Side-chain preferences of a minibinder against a Cellulophaga lipocalin

The target is a lipocalin family protein from Cellulophaga, or possibly one domain of it. Its site combines strands bearing aromatic and aliphatic side chains with flanking loops rich in acidic residues. Structures and outcomes alike are computational predictions, with no laboratory measurement behind them.

Target sequence: MKKLNVFTTLFVALTFFSCSSDDDSKKEVDYSALIIGEWNFKSQAVNGVNEEFPDECHKDFEYQTYKANGTYQQTEFENHSGNGCEEVTPSIGTWSVNDNILNLTSNGEGFIITLTKLDENTMIWDIDFDYDGDGTLDKYTQELTRKN

Starting sequence of the 93-residue binder: QFLYYLSKSGNFSEFTLMLYKNQFKKVEKKLEEYPYSEEIKKIAEKYGIKLNLKKDSPVGDLVHLIRQLLKKDPQKAVEVVEKYFEIMRKVKQ

The predicted pose of the binder on its target:
């Protein structure tokens, strides 16, 4: 079985000959460097329709962490006891980015996520998910803001 | 298909649970019946999982049950989620 070599993404051919000021060519975005850090949840949508987060714990307390060593984590909270949002065991996995595709694993399950925006302060991602098993995928979109 | 993968793996992640949480909210009223059924009480008791049993937090009880089941018996967590999908489909119609 032939493994795909990702070196072809290293051949982005921005040449000086097509541009009068080569330094002003559109900057290549290194999403793998930009995604590193902590991210708060800001908003979400299903099939383009804005939806409230399911609870205040997710909205106000939970956040995602992407570490340089390829570790992914979501710090999780529950309001189960009635005493407010309390931290629980985090979700832990791995991440890697190739172009604008985030490959994420969590608890052995793999996800392919499209980064539609990623800069210093904002991350927006899409995932297709068939939540009710009817064969129709729903598009989940989440917007996050950099924590700190 | 994602549901096919879920059935074959017999497990799912906290990331997938996050996605489900969004959908659980849409059927919250019907979840009041499901989380407090005798079946759910038996499952929680069998696995030593304490539920709050407050009717004003049925999504919270369901998420807590599923999260604890993922640690103790992931196949049972899948079964609970599949039952929830049946409820969701009824609400959408």
């Amino acid at each position: 079985m032939k493994k795909l070599n990702v070196f072809t993404t290293l051949f982005v051919a921005l040449t000086f000959f097509s541009c009068s000021s080569d330094d002003d060519s559109k900057k290549e975005v290194d999403y793998s460097a930009l995604i590193i850090g902590e991210w708060n949840f800001k908003s979400q949508a299903v099939n383009g329709v804005n939806e409230e987060f399911p609870d205040e714990c997710h909205k106000d307390f939970e956040y995602q962490t992407y570490k340089a060593n390829g570790t992914y984590q979501q710090t999780e909270f529950e309001n189960h006891s009635g005493n407010g949002c309390e931290e629980v065991t985090p979700s832990i996995g791995t991440w890697s980015v190739n172009d604008n595709i985030l490959n994420l694993t969590s608890n052995g399950e793999g996800f392919i996520i499209t980064l539609t925006k990623l800069d210093e302060n904002t991350m927006i991602w899409d995932i297709d998910f068939d939540y009710d098993g009817d064969g129709t995928l729903d598009k989940y979109t989440q917007e996050l803001t950099r924590k700190n | 298909q994602f549901l096919y993968y879920l059935s074959k793996s017999g497990n799912f992640s906290e990331f997938t649970l996050m996605l489900y949480k969004n959908q659980f909210k849409k059927v919250e009223k019907k979840l009041e019946e499901y989380p407090y059924s005798e079946e759910i009480k038996k499952i929680a008791e069998k696995y030593g999982i304490k539920l709050n049993l407050k009717k004003d937090s049925p999504v919270g009880d369901l998420v807590h049950l599923i999260r604890q089941l993922l640690k103790k018996d992931p196949q049972k967590a899948v079964e609970v989620v599949e039952k929830y999908f049946e409820i969701m489909r009824k609400v959408k119609q």

At the outset, binder Phe15 lies against target Leu104, Phe111, Ile113 and Trp125. The binder's first helix runs past target Pro54, His58 and Phe129, while its third helix meets target Glu76, Glu78 and His80. All mutations are in the binder, and each variant is built on and compared with the incumbent, the best design so far.

1. Mutating Ser57 to Asn is predicted to improve binding. This loop serine has no steady contact with the target, whereas asparagine hydrogen-bonds to the backbone of target Asn79, plausibly because its amide reaches farther than a hydroxyl. Elsewhere, binder Met88 gains contact with target Asp132, and binder Phe15 loses target Trp125. The variant becomes the incumbent.

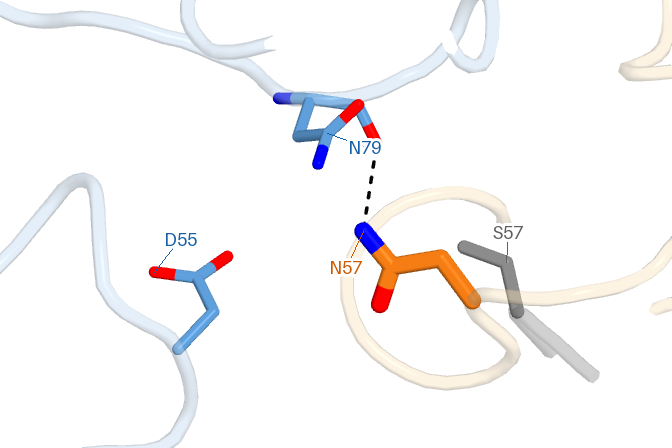
Ser57 to Asn near target Asp55 and Asn79, with the old side chain gray, the new one orange and target residues blue. The close-ups each come from a single predicted structure, whose polar contacts are dashed; the text goes by what most predictions agree on, which may be fewer bonds.

2. Tyr4 to Phe leaves predicted binding essentially unchanged. Neither ring makes a lasting target contact from this loop position, so the hydroxyl appears dispensable. A few contacts change elsewhere without net benefit, and the incumbent stays.

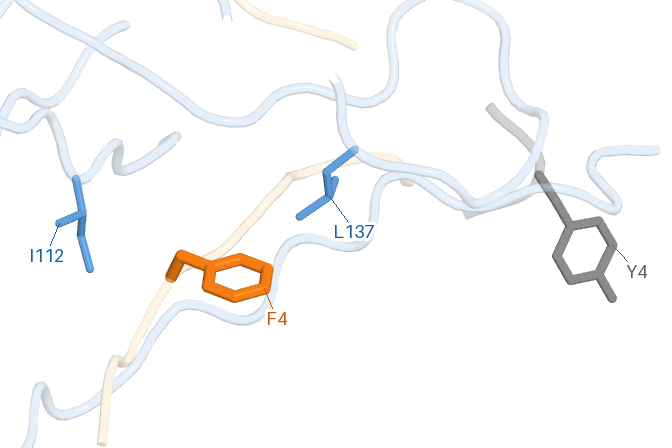
Tyr4 to Phe near target Ile112 and Leu137, with the old binder laid onto the new pose.

3. Gly60 to Arg is predicted to impair binding. Where glycine in the third helix made no steady contact, arginine rests on target Asn79 and hydrogen-bonds to its backbone. However, binder Asn57 loses its own bond to that backbone, and binder Asn52 and Asp61 lose their contacts with target His80. The long side chain seems to displace more than it supplies, and it is not kept.

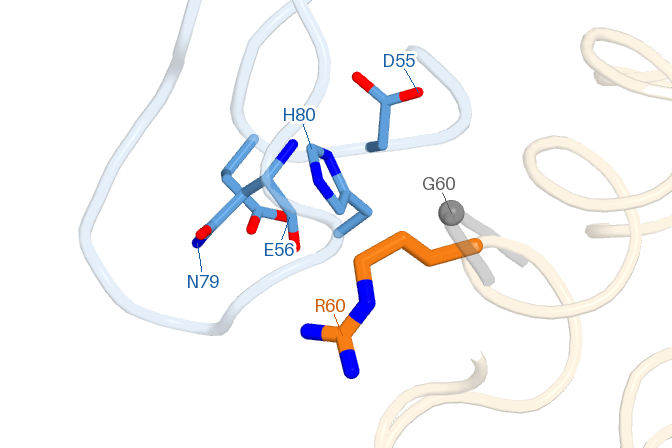
Gly60 to Arg near target Asp55, Glu56, Asn79 and His80.

4. Together, Phe2 to Leu, Ser13 to Asn and Asn22 to Gln are predicted to impair binding. Leu2 only grazes target Phe129, where phenylalanine lay against both it and Asp130. Asn13 gives up serine's hydrogen bonds to target Glu109 for one to the Ser106 backbone. In the first helix, the longer Gln22 bonds to target Gln142 instead of Gln44 and Tyr140. Any of these exchanges could be responsible, and none is retained.

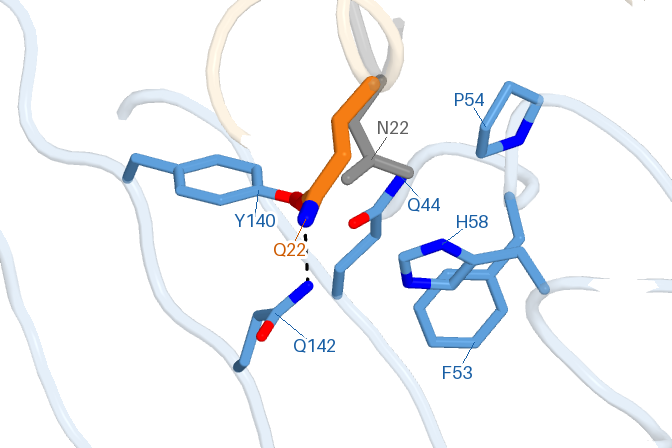
Asn22 to Gln among target Gln44, Pro54, Tyr140 and Gln142.

5. Replacing Asn11 with Lys is predicted to impair binding. The loop asparagine has no steady partner, and lysine merely brushes target Gly108 and Glu109, forming no salt bridge with the acid. Binder Met88 also loses target Asp132, but these small changes do not clearly explain the result. Asn11 stays.

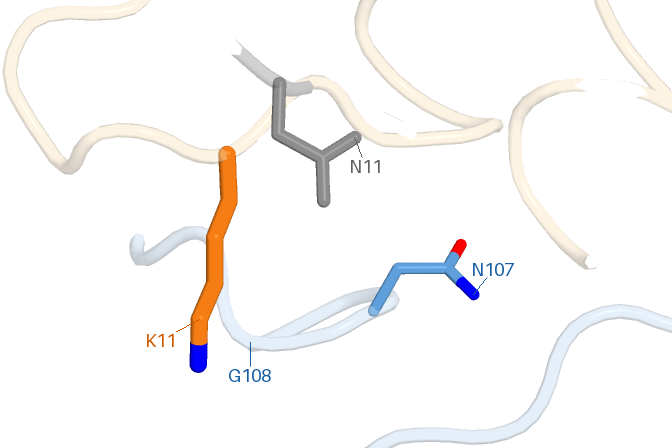
Asn11 to Lys beside target Asn107 and Gly108.

6. Combining Asn11 to Lys with Gly60 to Arg is predicted to impair binding, as each does alone. Lys11 hardly reaches target Gly108, and Arg60 now only skims target Asn79. Binder Asn52 again loses target His80, which suggests that bulk at position 60 disturbs the approach to this loop. The incumbent is unchanged.

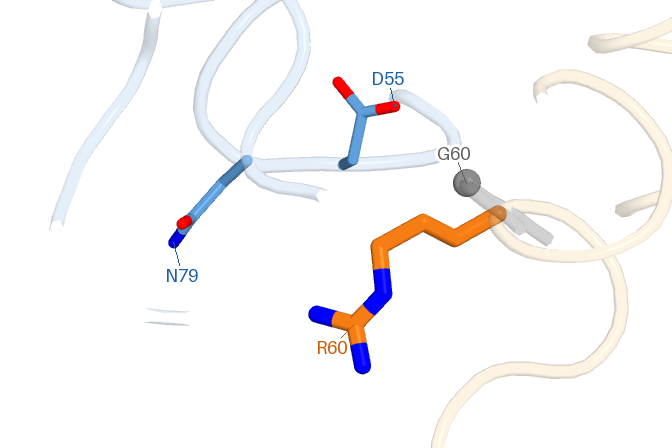
Gly60 to Arg near target Asp55 and Asn79.

7. Phe2 to Tyr, Tyr4 to Phe and Met18 to Pro are jointly predicted to improve binding. Tyr2 relinquishes target Phe129 and Asp130, and position 4 remains out of contact. Near the start of the first helix, Met18 touched target His58, while Pro18 also fits against Phe53 and Pro54. The binder repositions: its Ser13 leaves target Ser106 and Glu109 for Phe111, and its Glu14 hydrogen-bonds to target Tyr72. Proline is well tolerated in a helix's first turn and its compact ring may suit this surface, although its contribution is not isolated. All three mutations carry forward.

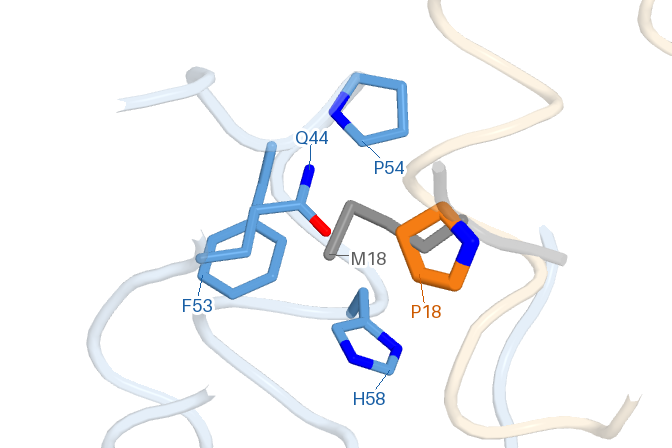
Met18 to Pro near target Phe53, Pro54 and His58, with the old binder laid onto the new pose.

8. Gly10 to Met with Phe12 to Trp is predicted to impair binding severely. Both original loop residues lie at the edge of target Phe111, touching it only lightly. The variant has no reliable modelled placement, so its contacts cannot be read. Added bulk or the loss of glycine's flexibility might distort the loop leading to binder Phe15. The pair is discarded.

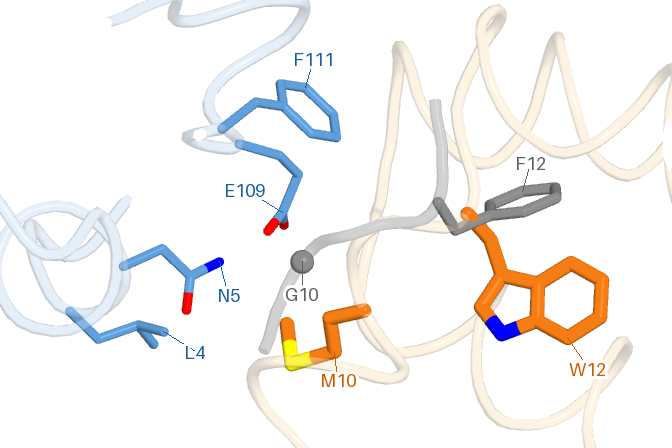
Gly10 to Met and Phe12 to Trp, shown with target Leu4, Asn5, Glu109 and Phe111.

9. The pairing of Tyr5 to Asn and Tyr20 to Ile is predicted to impair binding. Position 5 loses a faint contact with target Tyr131, while Ile20 in the first helix still meets target Phe129 and Tyr131. The binder nevertheless moves, and its Glu14 loses target Tyr72 and Gln74. One or both tyrosines may help hold the previous orientation, and both are retained.

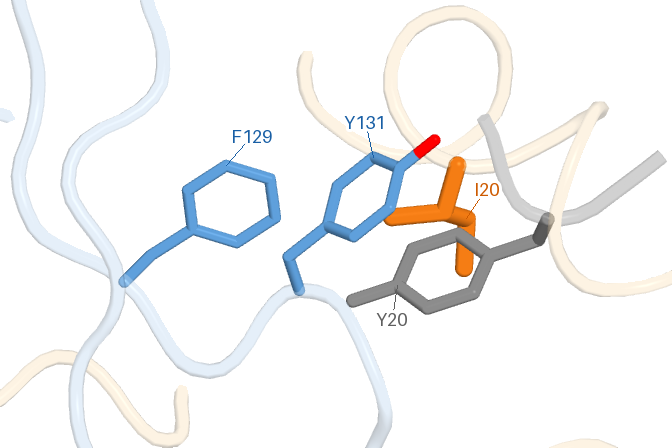
Tyr20 to Ile beside target Phe129 and Tyr131.

10. Lys21 to Glu with Pro58 to Ile is predicted to improve binding. In the first helix, Glu21 keeps lysine's contact with target Pro54 but trades a salt bridge to Asp55 for a hydrogen bond to His58, despite now lying near a like charge. Binder position 58, in the third helix, has no steady target contact before or after, though binder Asn52 gains packing and a backbone hydrogen bond at target His80. The gain could come from the bond to histidine, an indirect effect of isoleucine, or both. This variant becomes the incumbent.

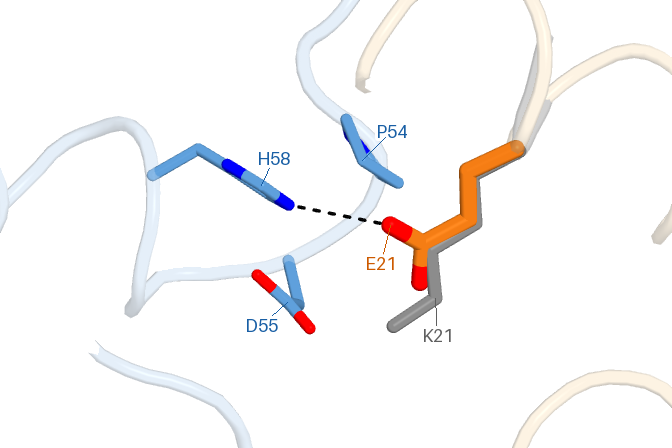
Lys21 to Glu near target Pro54, Asp55 and His58.

11. A large impairment of binding is predicted for Pro18 to Arg, Glu21 to Lys and Asn22 to Thr together. Arg18 leaves target Phe53, Pro54 and His58 for Phe41 and a salt bridge with Glu62. Lys21 recovers its bridge to target Asp55, but Thr22 lacks asparagine's bond to the target Glu52 backbone. The binder shifts, and its Phe15 loses a backbone hydrogen bond to target Gln142. The added charge pairs apparently cannot make up for the lost fit, and the incumbent stands.

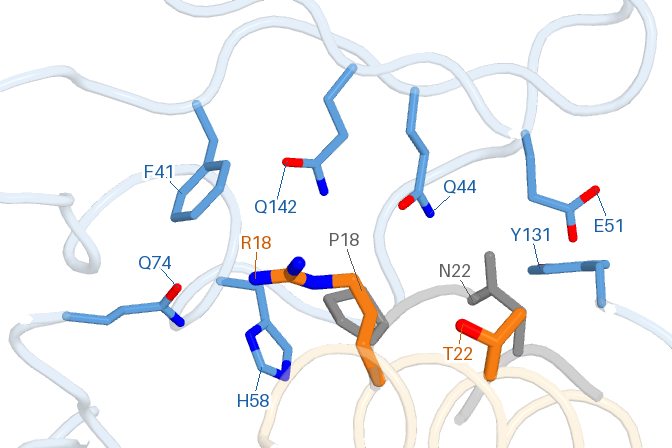
Pro18 to Arg and Asn22 to Thr among target Phe41, Gln44, Glu51 and His58.

12. Glu21 to Asp with Lys25 to Glu is predicted to impair binding greatly. In the incumbent, Glu21 bonds to target His58, and Lys25, farther along the same helix, bonds to the target Pro54 backbone. No trustworthy complex emerges for the variant. Aspartate may be too short to reach the histidine, and Glu25 cannot donate lysine's hydrogen bond and adds negative charge near an acidic loop. Neither is adopted.

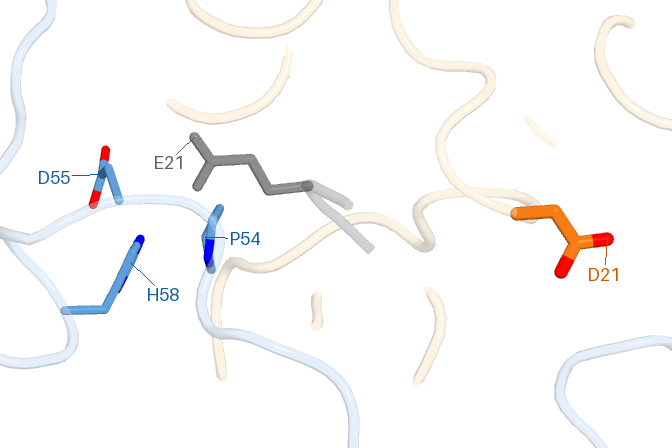
Glu21 to Asp near target Pro54, Asp55 and His58, with the variant laid onto the earlier design's pose.

13. On its own, Asn22 to His is predicted to impair binding. Asparagine hydrogen-bonds to the backbone of target Glu52 and lies against Pro54, whereas histidine makes only glancing contact with either. The bulkier ring probably cannot reproduce the small amide's geometry, so Asn22 remains.

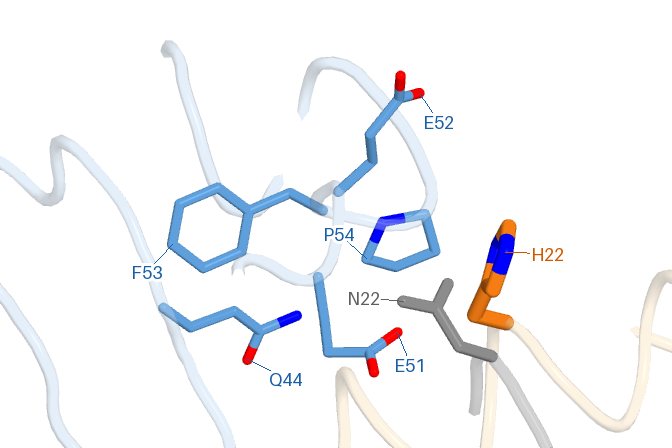
Asn22 to His beside target Glu51, Glu52, Phe53 and Pro54.

14. No appreciable change in binding is predicted for Tyr84 to Val. This position in the fourth helix has no persistent target contact with either side chain, consistent with its tolerance of a much smaller residue. The incumbent keeps its tyrosine.

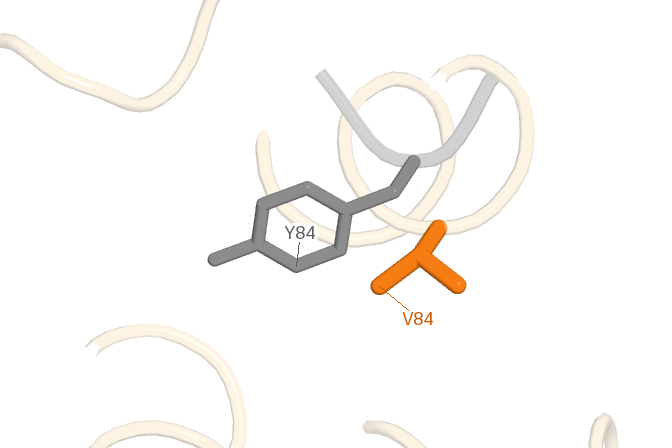
Tyr84 to Val, with no target residue close enough to be drawn.

15. Ser7 to Trp, Pro18 to Asn and Glu21 to Ile are together predicted to impair binding sharply. Loop position 7 stays clear of the target. Asn18 loses proline's packing on target Phe53, Pro54 and His58, and Ile21 keeps Pro54 but cannot hydrogen-bond to His58. The binder is displaced, taking its Glu14 away from target Tyr72, Gln74 and Ser91. Removing the like charge beside target Asp55 is not enough to offset the other changes, and the variant is dropped.

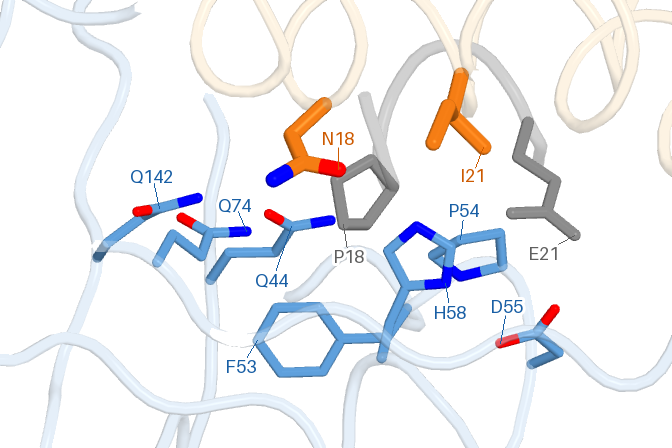
Pro18 to Asn and Glu21 to Ile near target Phe53, Pro54, Asp55 and His58.

16. Binding is predicted to be impaired by Tyr2 to Trp, Leu6 to Phe and Glu14 to Asp in combination. Trp2 gains only a light touch on target Asp132, and position 6 has no steady partner. Loop residue Asp14 preserves glutamate's bond to target Ser106 and its like-charge proximity to Glu76, but loses the Tyr72 bond and the packing on Gln74, Glu76 and Ser91. Its shorter reach is a likely, though unisolated, cause. The incumbent is retained.

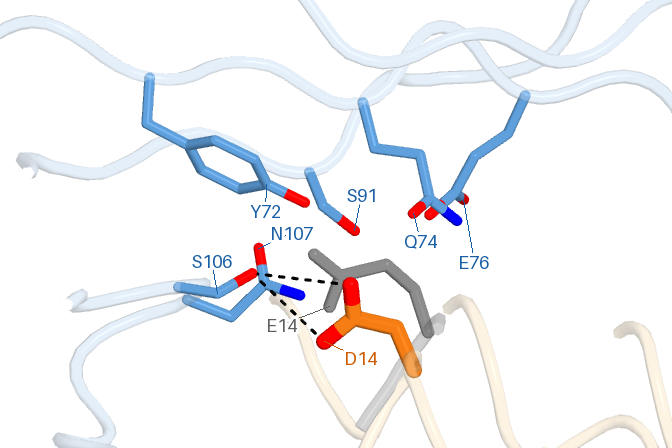
Glu14 to Asp among target Tyr72, Gln74, Glu76, Ser91 and Ser106.

17. Asn11 to Lys, Pro18 to Met and Lys71 to Glu are collectively predicted to impair binding severely. Asn11 by now rests on target Ile127 and Phe129, contacts that lysine forfeits. Met18 meets target Phe41 instead of Phe53, Pro54 and His58. In the third helix, Glu71 still hydrogen-bonds to target Thr89 but cannot form lysine's salt bridge with Glu76. The binder also shifts, so the loss may have several sources. None of the mutations is kept.

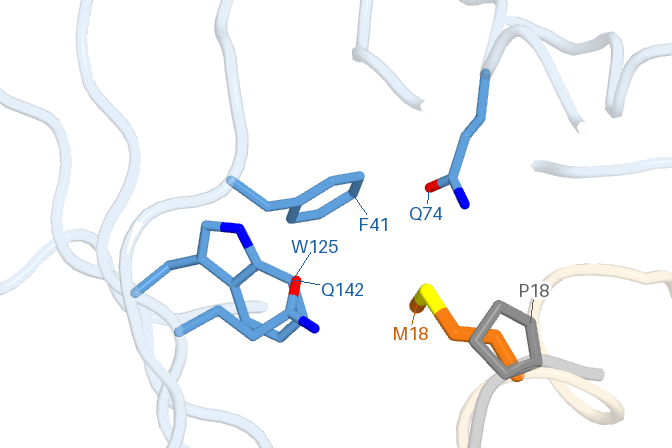
Pro18 to Met near target Phe41, Gln74, Trp125 and Gln142, with the old binder laid onto the new pose.

18. Leu6 to Phe, Pro18 to Val and Asn22 to Asp are predicted to impair binding substantially. Position 6 again makes no steady contact. Val18 keeps target Phe53 and Pro54 but loses His58. Asp22 gives up the bond to the target Glu52 backbone and brings a negative charge close to Glu51. Poorer fit and repulsion may both contribute to the accompanying change in orientation, and the incumbent stays.

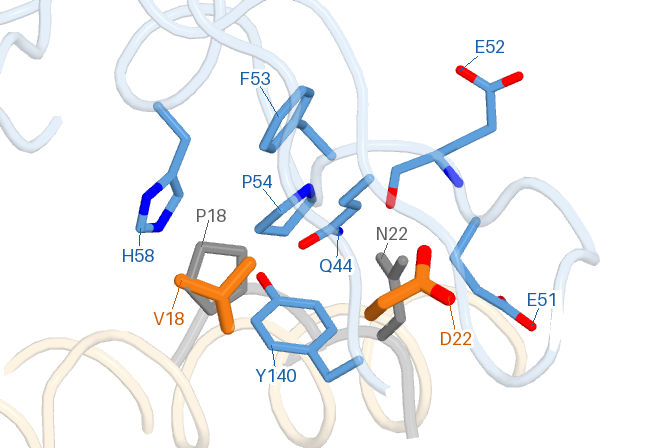
Pro18 to Val and Asn22 to Asp near target Glu51, Glu52, Phe53, Pro54 and His58.

The best design overall is variant 10, which carries Phe2 to Tyr, Tyr4 to Phe, Met18 to Pro, Lys21 to Glu, Ser57 to Asn and Pro58 to Ile. It is predicted to bind far better than the starting design, with a confidently modelled interface.

Final sequence: QYLFYLSKSGNFSEFTLPLYENQFKKVEKKLEEYPYSEEIKKIAEKYGIKLNLKKDNIVGDLVHLIRQLLKKDPQKAVEVVEKYFEIMRKVKQ

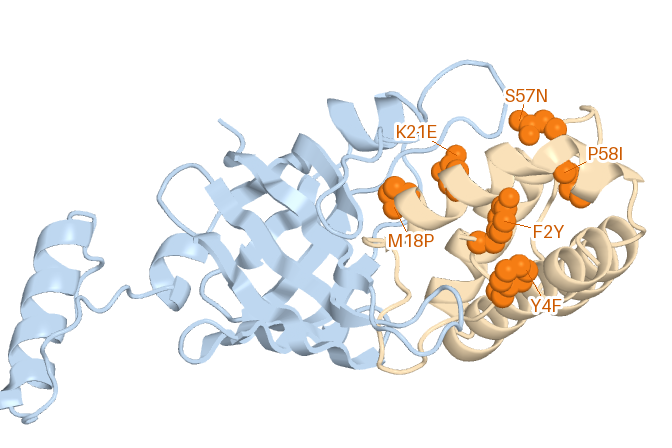
The whole final complex, with the target pale blue, the binder pale orange and side chains that differ from the start as orange spheres.

Against the target's loop around Pro54 and the adjoining His58, the predictions favor a compact ring at binder position 18, a long hydrogen-bond acceptor at 21, a small neutral amide at 22 and a donor at 25, supplied by Pro, Glu, Asn and Lys. Every variant replacing Pro18 shifts the binder and fares far worse, though always alongside other mutations. Only Asn22 is tested alone among these four.

On the target's strands, the modelled interface rests on binder Phe15 in the hydrophobic patch of Leu104, Phe111, Ile113 and Trp125, and on binder Leu19 against Val46, Tyr131 and Tyr140, although neither position is varied. The predictions also favor a glutamate at 14 long enough to reach target Tyr72, and Asn over Lys at 11. Basic Arg67 and Lys71 complement the target's acidic patch around Glu76, while binder Asn52, Asp61 and His64 engage target His80. Asn is preferred to Ser at 57, although its bond to target Asn79 does not persist in the final model.

The predictions disfavor arginine at binder position 60, combined enlargement of 10 and 12, and variants placing acids at 22, 25 or 71. Above all, they favor close fit and well-placed hydrogen bonds over simply adding positive charge against this acidic target.